# Antibody swaps against DddL

An arginine juts from a helix of DddL, a putative dimethylsulfoniopropionate lyase from *Cereibacter sphaeroides*, on a surface where helices meet loops of mixed charge.

Target sequence: MHSLSERVEQLRLNDCPDWLYLLHEFDALYRQGSDGGSRPIRTHRKRVRDSLALIVEANPAVNDRPPEVKPVTAHLGRALDLGERGAVQGMSRALARVAGRLTWEYGYEKVPKALARKYAYCEILGPRGPICAERLILGFVLFAPSTTYPQHSHKDIEESYISVAGAWSENDAAVHAPGSLILNRPGLEHRITTGDLSPCLLAYAWTGSEERLNQPGMKLSSPRKARIEKGI

Starting antibody Fv: VH: EVQLVQSGAEVKKPGESLKISCKASGYSFTSYWINWVRQMPGKGLEWMGRIYPGDSDTRYAGKFKDQVTISADKSISTAYLQWSSLKASDTAMYYCARLYDNWGYFDYWGQGTLVTVSS VL: DIQMTQSPSSLSASVGDRVTITCRASQDISYYLNWYQQKPGKAPKLLIYDASNLETGVPSRFSGSGSGTDFTFTISSLQPEDIATYYCQQYDSRPYTFGQGTKVEIK

In silico complex, binder last:
Amino acid sequence: MHSLSERVEQLRLNDCPDWLYLLHEFDALYRQGSDGGSRPIRTHRKRVRDSLALIVEANPAVNDRPPEVKPVTAHLGRALDLGERGAVQGMSRALARVAGRLTWEYGYEKVPKALARKYAYCEILGPRGPICAERLILGFVLFAPSTTYPQHSHKDIEESYISVAGAWSENDAAVHAPGSLILNRPGLEHRITTGDLSPCLLAYAWTGSEERLNQPGMKLSSPRKARIEKGI
Amino acid sequence: EVQLVQSGAEVKKPGESLKISCKASGYSFTSYWINWVRQMPGKGLEWMGRIYPGDSDTRYAGKFKDQVTISADKSISTAYLQWSSLKASDTAMYYCARLYDNWGYFDYWGQGTLVTVSS
Amino acid sequence: DIQMTQSPSSLSASVGDRVTITCRASQDISYYLNWYQQKPGKAPKLLIYDASNLETGVPSRFSGSGSGTDFTFTISSLQPEDIATYYCQQYDSRPYTFGQGTKVEIK
């Protein structure tokens, strides 16, 4: 509920403690294990943290977006409950504080109707806001149980996922637990498959040149060959 | 081991055509951008453009657009830089370079191809 | 196009000296800046990526710093094999652009 006497000014990040708290949890998530992993992973973690630090210091604009739900968002409450019991509970708590304010969407391209029931993403920081930035995109992807999602990385961006809740696998490889980071290197195809029993919530980050991240038609992933079960 | 091996030096006259090559080995050719960089005698480096061999997506710096053609042949892991009509001002060293992780920096370079155009 | 201005255009220093080269971008490029070394007759070689990260196999006497518009490249103790021209290069926006180069010589 607004104060009716408040003047209309450009809302800024320092005025938004729940958004600041969420960004702090993103920083913590990418700080964890910063000395470990392969060189590409260490470089990516540093790019995300350095970009986030510069953005936070700049006290960027925060532009409200209308809350929006998708069919998959019925799973969000359970995903947050699972995450609170897991290795990255701070992120789950921070996200829960803003959950009613999120704008869930399908990205820039049409998706198959069957897949549209099983996933959505929300941007929290990036060119479309609510926290405005041009050189970093942060957000969440939510999957229903038993989802196969064909993901392609973009040619000019680096993309990572960190599991907040639920089990998932990449390219039919070993199952990833909450807290694990997967790097989608530019130009490589990745496929995400979620477990049968619970929803999966991933935090994501995109790093790239300002030109690439701010161009119209930028997308989180291509739904070009979204896997739809055909009775296989 | 990643290698980019370029074709040999060329001596040409104005108006002639030319196609120089960059053969890649030691990595998945179709999964990385190949860039072309010009260095005029005694001058610095200029990015000319790039190609993604996997789908032939090709991008040019504005000053080189319509002046050169960048192409690739996936079957032999080779990228090309081509002129339809050389000018004396095209005299330069030309490098191909691979873009690390398809974004960031040029981690491997060819040895260079010297093109001399004189009347 | 983003213009990259290097200073100085050339320098001479003694073995063991600290050498500093600066690079200024015409607009904010965050940390999306690389440093290359080019020895006479050779292709450029990456030394520093993303302003401050040392490429594998590059000696620790090389370092970089900066963000935004102002960047610095340092050789802490110049060695005879460091005779080369050094270039900064931005990759925040296409076309990717290089500084004019700094030629480093031994006195």
């Amino acid at each position: 509920m607004h104060s009716l006497s408040e003047r209309v000014e450009q809302l800024r990040l320092n005025d938004c403690p729940d958004w600041l708290y969420l960004l702090h949890e993103f920083d913590a998530l990418y700080r964890q294990g910063s000395d470990g992993g392969s060189r590409p992973i260490r470089t990516h973690r540093k790019r995300v943290r350095d970009s986030l630090a510069l953005i936070v210091e700049a006290n960027p604009a925060v532009n409200d977006r209308p809350p929006e739900v998708k069919p998959v968002t019925a799973h969000l409450g359970r995903a947050l409950d699972l995450g609170e019991r897991g290795a990255v509970q701070g992120m789950s708590r921070a996200l829960a504080r803003v959950a009613g304010r999120l704008t869930w969407e399908y990205g820039y391209e049409k998706v198959p109707k069957a897949l549209a029931r099983k996933y959505a993403y929300c941007e929290i920081l990036g060119p479309r806001g609510p926290i405005c930035a041009e050189r970093l995109i942060l957000g969440f992807v939510l999957f229903a149980p038993s989802t196969t999602y064909p993901q392609h990385s973009h040619k000019d961006i680096e993309e990572s996922y960190i599991s907040v809740a639920g089990a998932w696998s990449e390219n039919d490889a070993a199952v990833h637990a909450p807290g694990s980071l997967i790097l989608n290197r530019p130009g490589l195809e990745h496929r995400i498959t979620t477990g049968d029993l619970s929803p999966c919530l991933l935090a994501y980050a995109w790093t790239g040149s300002e030109e690439r991240l701010n161009q119209p038609g930028m997308k989180l992933s291509s739904p070009r060959k979204a896997r739809i079960e055909k009775g296989i | 081991e990643v290698q980019l091996v370029q074709s040999g030096a060329e001596v040409k006259k104005p108006g002639e055509s030319l196609k120089i090559s960059c053969k890649a080995s030691g990595y998945s050719f179709t999964s990385y951008w190949i860039n072309w960089v010009r260095q005029m005698p005694g001058k610095g480096l200029e990015w000319m453009g790039r190609i993604y061999p996997g789908d032939s997506d090709t991008r040019y710096a504005g000053k080189f657009k319509d002046q050169v053609t960048i192409s690739a042949d996936k079957s032999i892991s080779t990228a090309y830089l081509q002129w339809s009509s050389l000018k004396a001002s095209d005299t330069a060293m030309y490098y191909c370079a691979r873009l690390y992780d398809n974004w960031g920096y040029f981690d491997y370079w060819g040895q260079g191809t010297l093109v001399t155009v004189s009347s | 196009d983003i213009q990259m201005t290097q200073s100085p255009s050339s320098l001479s220093a003694s073995v063991g000296d600290r050498v500093t080269i600066t690079c200024r971008a015409s607009q904010d490029i965050s940390y999306y800046l690389n440093w290359y070394q080019q020895k006479p007759g050779k292709a450029p070689k990456l030394l520093i990526y993303d302003a401050s990260n040392l490429e594998t196999g590059v000696p620790s006497r090389f370092s970089g710093s900066g963000s935004g518009t102002d960047f610095t490249f340092t050789i802490s103790s110049l060695q005879p094999e460091d005779i080369a021209t050094y270039y900064c290069q931005q990759y925040d926006s296409r076309p990717y652009t290089f500084g004019q180069g700094t030629k480093v010589e031994i006195k």

All structures and outcomes here are computed predictions, and none is an experimental measurement. Numbering is sequential along each chain. Binder residues carry VH or VL, and all others belong to the target.

## Step 1

The swaps are VH W33→Y + VL T56→D, in CDR-H1 and CDR-L2. The starting design has no reliable placement on DddL, so the old contacts are unknown.

Our model estimates that binding stays equally poor. The variant cannot be placed reliably either, and the start remains the working design.

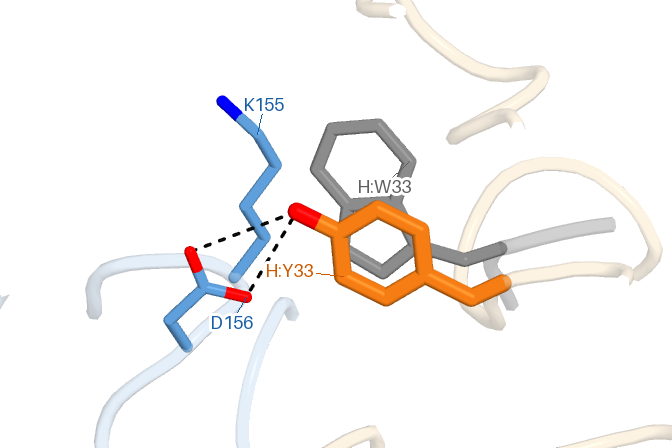
VH W33→Y near target K155 and D156, with the old side chain gray, the new one orange and target residues blue. Each close-up shows one of several predicted models, with close polar atoms joined by dashes; the description keeps to bonds found in a majority of the models.

## Step 2

VH R59→N + VH Y100→W + VL S93→N alters CDR-H2, CDR-H3 and CDR-L3, again with the old contacts unknown.

The combination is expected to raise affinity and becomes the working design. VH W100 lies against P40, T43 and R47, VL N93 grazes E211, and VH N59 makes no lasting contact. The larger ring may help seat the antibody on the helix, but no swap is isolated.

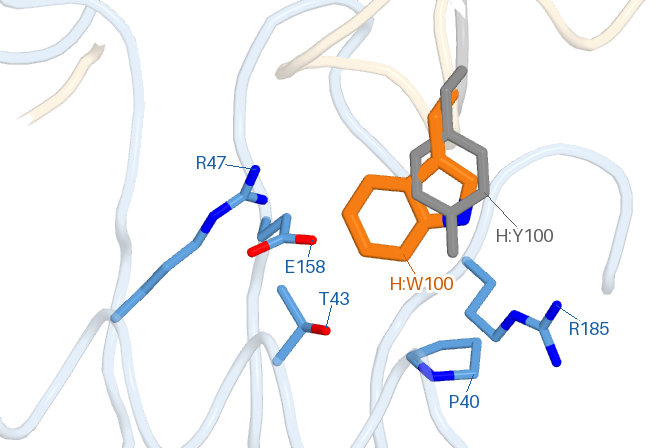
VH Y100→W with target P40, T43 and R47.

## Step 3

In VH D57→Y + VL T56→D, the old CDR-H2 aspartate forms a salt bridge with K155, and the threonine brushes R39.

Compared with the working design, this binder shows a large predicted loss of affinity and is dropped. It has no dependable pose. Removing the charge that pairs with K155 is a plausible cause, though either swap could contribute.

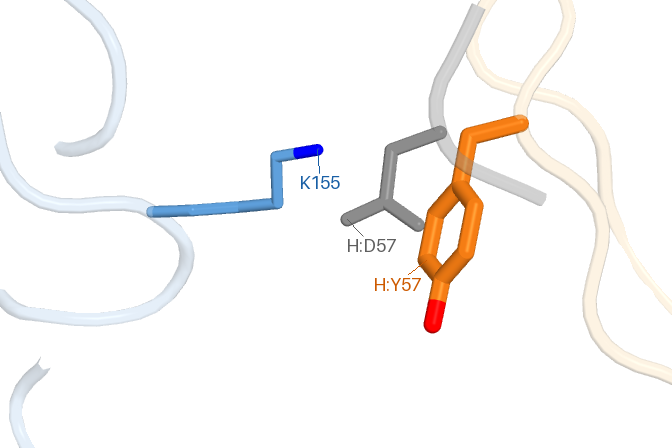
VH D57→Y beside target K155.

## Step 4

VH G104→E + VL D50→E + VL N53→D changes a CDR-H3 glycine that skims R47 and two CDR-L2 residues: an aspartate paired with R47 and an asparagine resting on K46.

Our model estimates that these swaps sharply diminish binding, and they are discarded. The pose becomes uncertain. Acids would seem to suit this basic helix, so the trouble may be crowding or repulsion among the carboxylates.

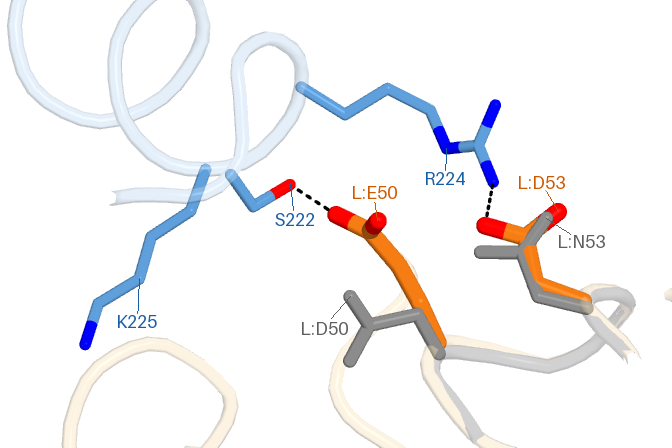
VL D50→E + VL N53→D with target S222, R224 and K225, the old binder overlaid on the variant's pose.

## Step 5

The swaps are VH W100→Y + VL S30→W + VL Y96→W. Beforehand, VH W100 covers P40, T43 and R47, VL S30 in CDR-L1 meets R135, and VL Y96 in CDR-L3 grazes D156.

This set is expected to raise affinity greatly and is carried forward. VL W30 spreads across S51, L54, I55 and R135, while VH Y100 only brushes the helix and VL W96 has no stable contact. Elsewhere, VH W33 gains a hydrogen bond to D156 and VH Y32 meets P186. Burying the nonpolar L54 and I55 under an indole is a likely contribution, although that swap is not tested alone.

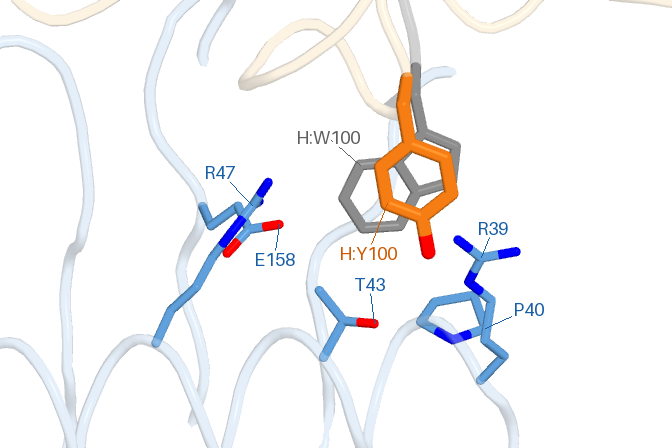
VH W100→Y with target R39, P40, T43 and R47.

## Step 6

VH G104→N adds a side chain where CDR-H3 lightly touches R47.

Relative to the working design, the variant shows a large loss of computed affinity and is set aside. The asparagine presses against R47, and VH S31 leaves P186. These contacts hardly explain so large a drop; the loop may need a very small residue here.

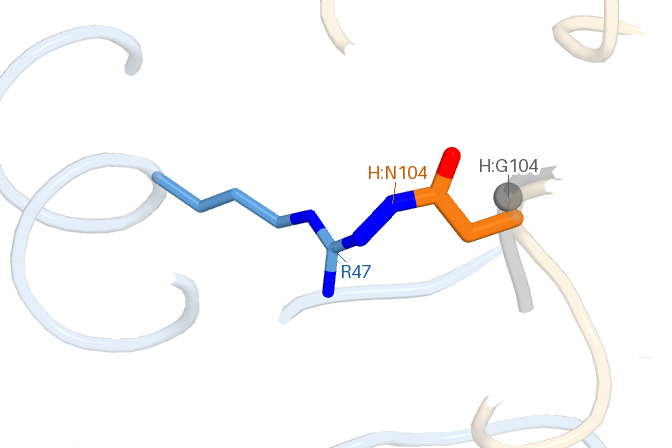
VH G104→N beside target R47.

## Step 7

VH G54→D + VH N102→A replaces a CDR-H2 glycine without a steady partner and a CDR-H3 asparagine that rests on P186.

Our model estimates that the pair diminishes binding, so it is not kept. VH A102 contacts D156, I157 and P186, while VH D54 finds no partner. CDR-H1 loses packing on P186 and its hydrogen bond to D156, which may outweigh the alanine's gains.

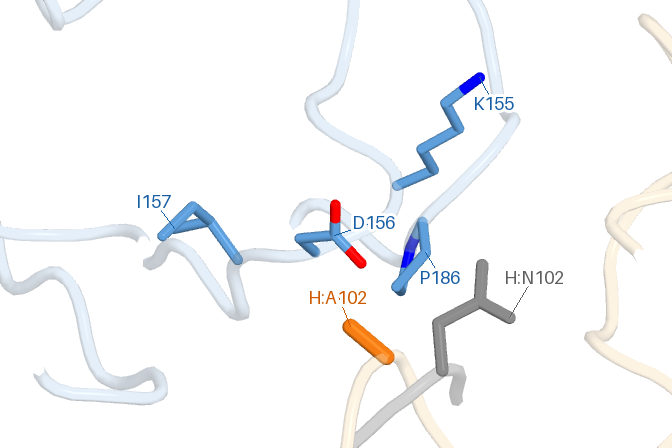
VH N102→A with target D156, I157 and P186.

## Step 8

In VH Y100→W + VL D92→N, the old tyrosine skims R39, P40 and T43. The CDR-L3 aspartate pairs with R135 but sits near the like-charged E210.

These swaps are expected to leave affinity about the same, and the working design stands. VH W100 leans on R39 and P40 and hydrogen-bonds to E158, while VL N92 hydrogen-bonds to R135. The amide gives up both an attraction and a repulsion, which may roughly cancel.

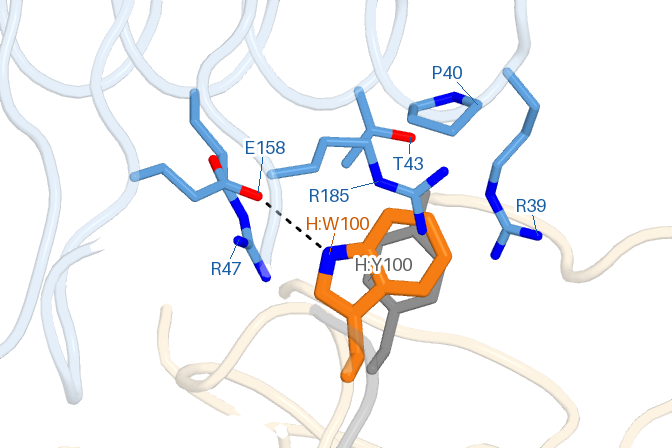
VH Y100→W with target R39, P40 and E158.

## Step 9

VH S31→N + VL S52→D replaces a CDR-H1 serine lying against P186 and a CDR-L2 serine grazing K46.

Against the working design, this binder shows a large predicted loss of affinity and is dropped. VH N31 shifts to L188, and VH Y32 and VH W33 lose contacts. VL D52 forms a salt bridge with K46 but approaches the target's D50. Both the loosened CDR-H1 and that repulsion could contribute.

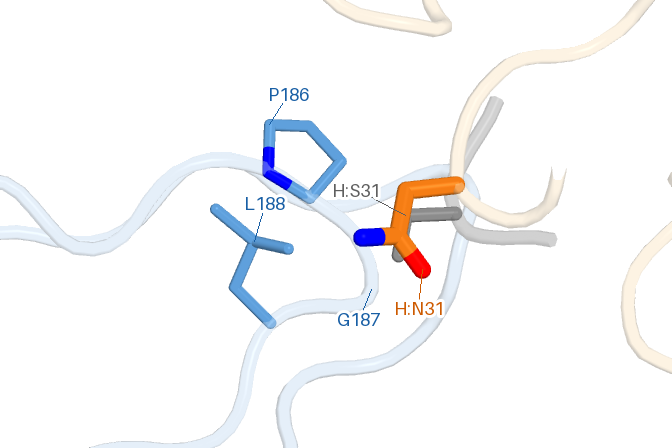
VH S31→N with target P186, G187 and L188.

## Step 10

VH R98→K + VH N102→S + VH Y105→H + VH Y108→S all fall in CDR-H3. VH N102 rests on P186, VH Y105 hydrogen-bonds to R39, and the other two lack steady contacts.

Our model estimates that the set boosts binding, and it joins the working design. VH S102 hydrogen-bonds to the backbone of H154 and I157, and its own backbone bonds to that of D156. VH H105 merely brushes R39 and R47, and the VH Y100 backbone gains a bond to R185. A short hydroxyl side chain probably lets the loop nestle against the target's main chain, though the credit belongs to the whole set.

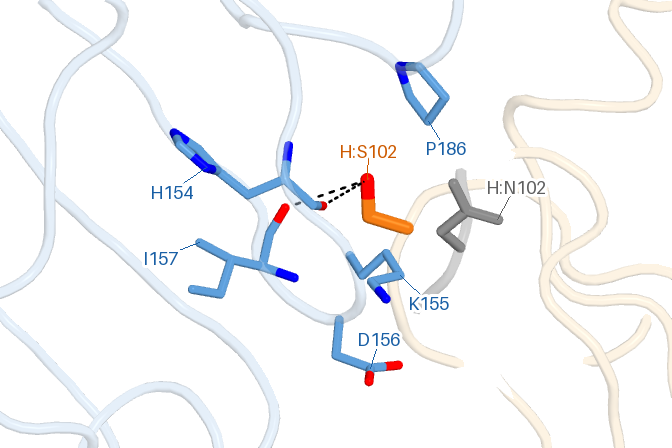
VH N102→S with target H154, D156, I157 and P186.

## Step 11

The swaps are VH Y100→W + VL S52→D. The tyrosine now lies on R39 and P40 with its backbone bonded to R185, and the serine skims K46.

The pair is expected to lower affinity and is not adopted. The tryptophan adds T43, and the aspartate pairs with K46. However, VH D101 trades its salt bridge with R185 for one with R47, and VH S102 loses its bond to H154, suggesting that CDR-H3 is pulled out of position.

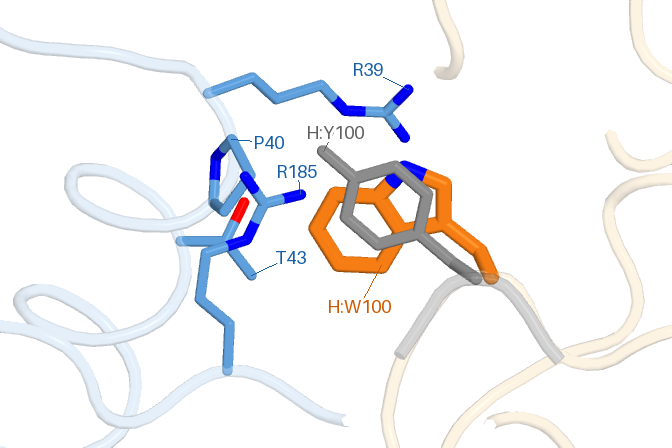
VH Y100→W with target R39, P40, T43 and R185.

## Step 12

VH Y100→W comes alone, replacing the same tyrosine on R39 and P40.

Compared with the working design, the variant shows a loss of modelled affinity, so tyrosine stays. The indole reaches T43 and the backbone bond to R185 survives, but VH D101 again abandons R185 and P186 for R47. In this version of the loop, the larger ring seems to displace its neighbour, which could also account for step 11.

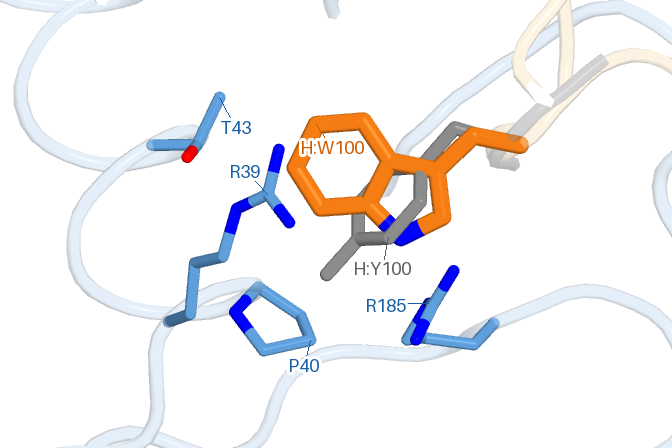
The lone swap VH Y100→W with target R39, P40, T43 and R185.

## Step 13

VH W103→Y changes a CDR-H3 ring that sits against D156, G208 and S209.

Our model estimates that binding diminishes slightly, and tryptophan is retained. The tyrosine touches D156, I157 and E158 and hydrogen-bonds to T207 and the G208 backbone. The backbone bonds from VH Y100 to R185 and VH S102 to D156 disappear, perhaps just outweighing those gains.

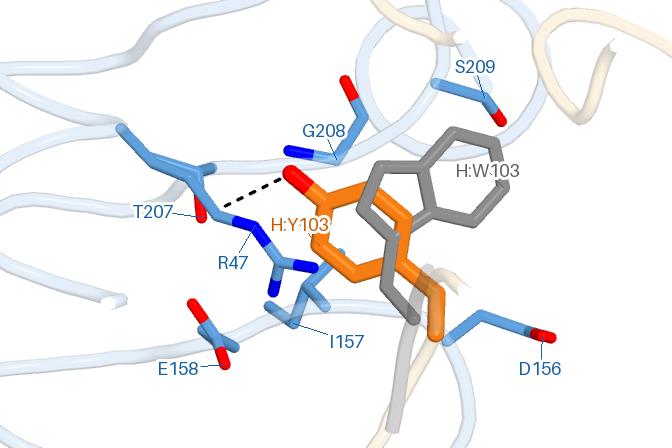
VH W103→Y with target D156, T207, G208 and S209.

## Step 14

In VH Y100→W + VH G104→S + VL N53→Y, the old tyrosine covers R39 and P40, the glycine grazes R47, and the asparagine rests on K46.

The combination is expected to leave affinity roughly intact, and the working design is unchanged. VH W100 keeps the tyrosine's contacts, VH S104 hydrogen-bonds to R47, and VL Y53 brushes R42 and T43. Since tryptophan alone is unfavourable here, the other swaps appear to compensate, possibly through the serine's bond.

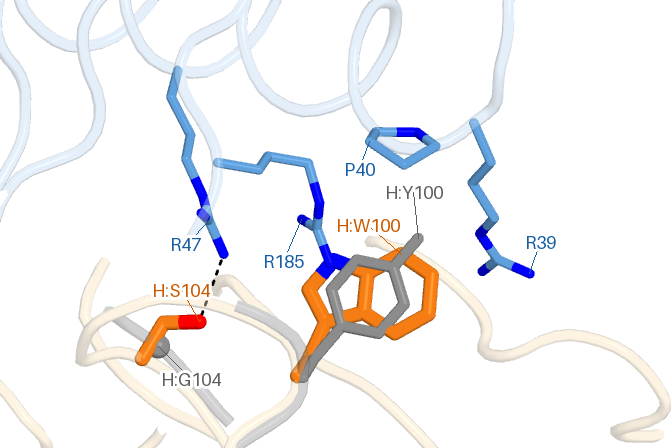
VH Y100→W + VH G104→S with target R39, P40, R47 and R185.

## The resulting design

The best design overall comes from step 10, with far stronger predicted binding than the start. It carries VH R59→N + VH R98→K + VH N102→S + VH Y105→H + VH Y108→S + VL S30→W + VL S93→N + VL Y96→W.

Final sequence: VH: EVQLVQSGAEVKKPGESLKISCKASGYSFTSYWINWVRQMPGKGLEWMGRIYPGDSDTNYAGKFKDQVTISADKSISTAYLQWSSLKASDTAMYYCAKLYDSWGHFDSWGQGTLVTVSS VL: DIQMTQSPSSLSASVGDRVTITCRASQDIWYYLNWYQQKPGKAPKLLIYDASNLETGVPSRFSGSGSGTDFTFTISSLQPEDIATYYCQQYDNRPWTFGQGTKVEIK

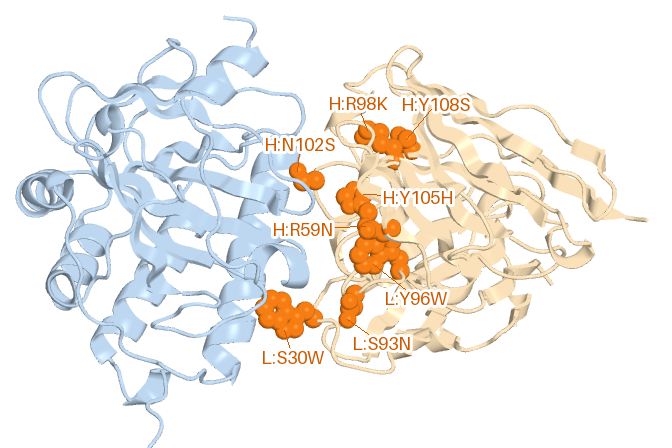
The final complex, with DddL pale blue, the antibody pale orange and side chains that differ from the start as orange spheres.

## What DddL wants from a binder

Along the helix, the predictions favor aromatic cover: VL W30 over L54 and I55, VL Y31 beside it, and VH Y100 on R39 and P40. Around D156, they favor a small hydrogen-bonding residue, VH S102, accompanied by the broad rings of VH W33 and VH W103. VH S31 and VH Y32 cover P186.

The favored design also pairs charges. VH D55 and VH D57 meet K155, VH D101 meets R185, and VL D50, VL E55 and VL D92 meet R47, R39 and R135 respectively. VH R50 and VL R94 answer the acidic D156 and E211.

The predictions argue against asparagine at VH 104, where glycine and perhaps serine fit, and against tryptophan alone at VH 100 in the final loop. Combinations that remove VH D57 or add acids to CDR-L2 also fare poorly. A new contact seldom appears to pay when it disturbs the hold of CDR-H1 or CDR-H3 on the target's D156 and P186 loops.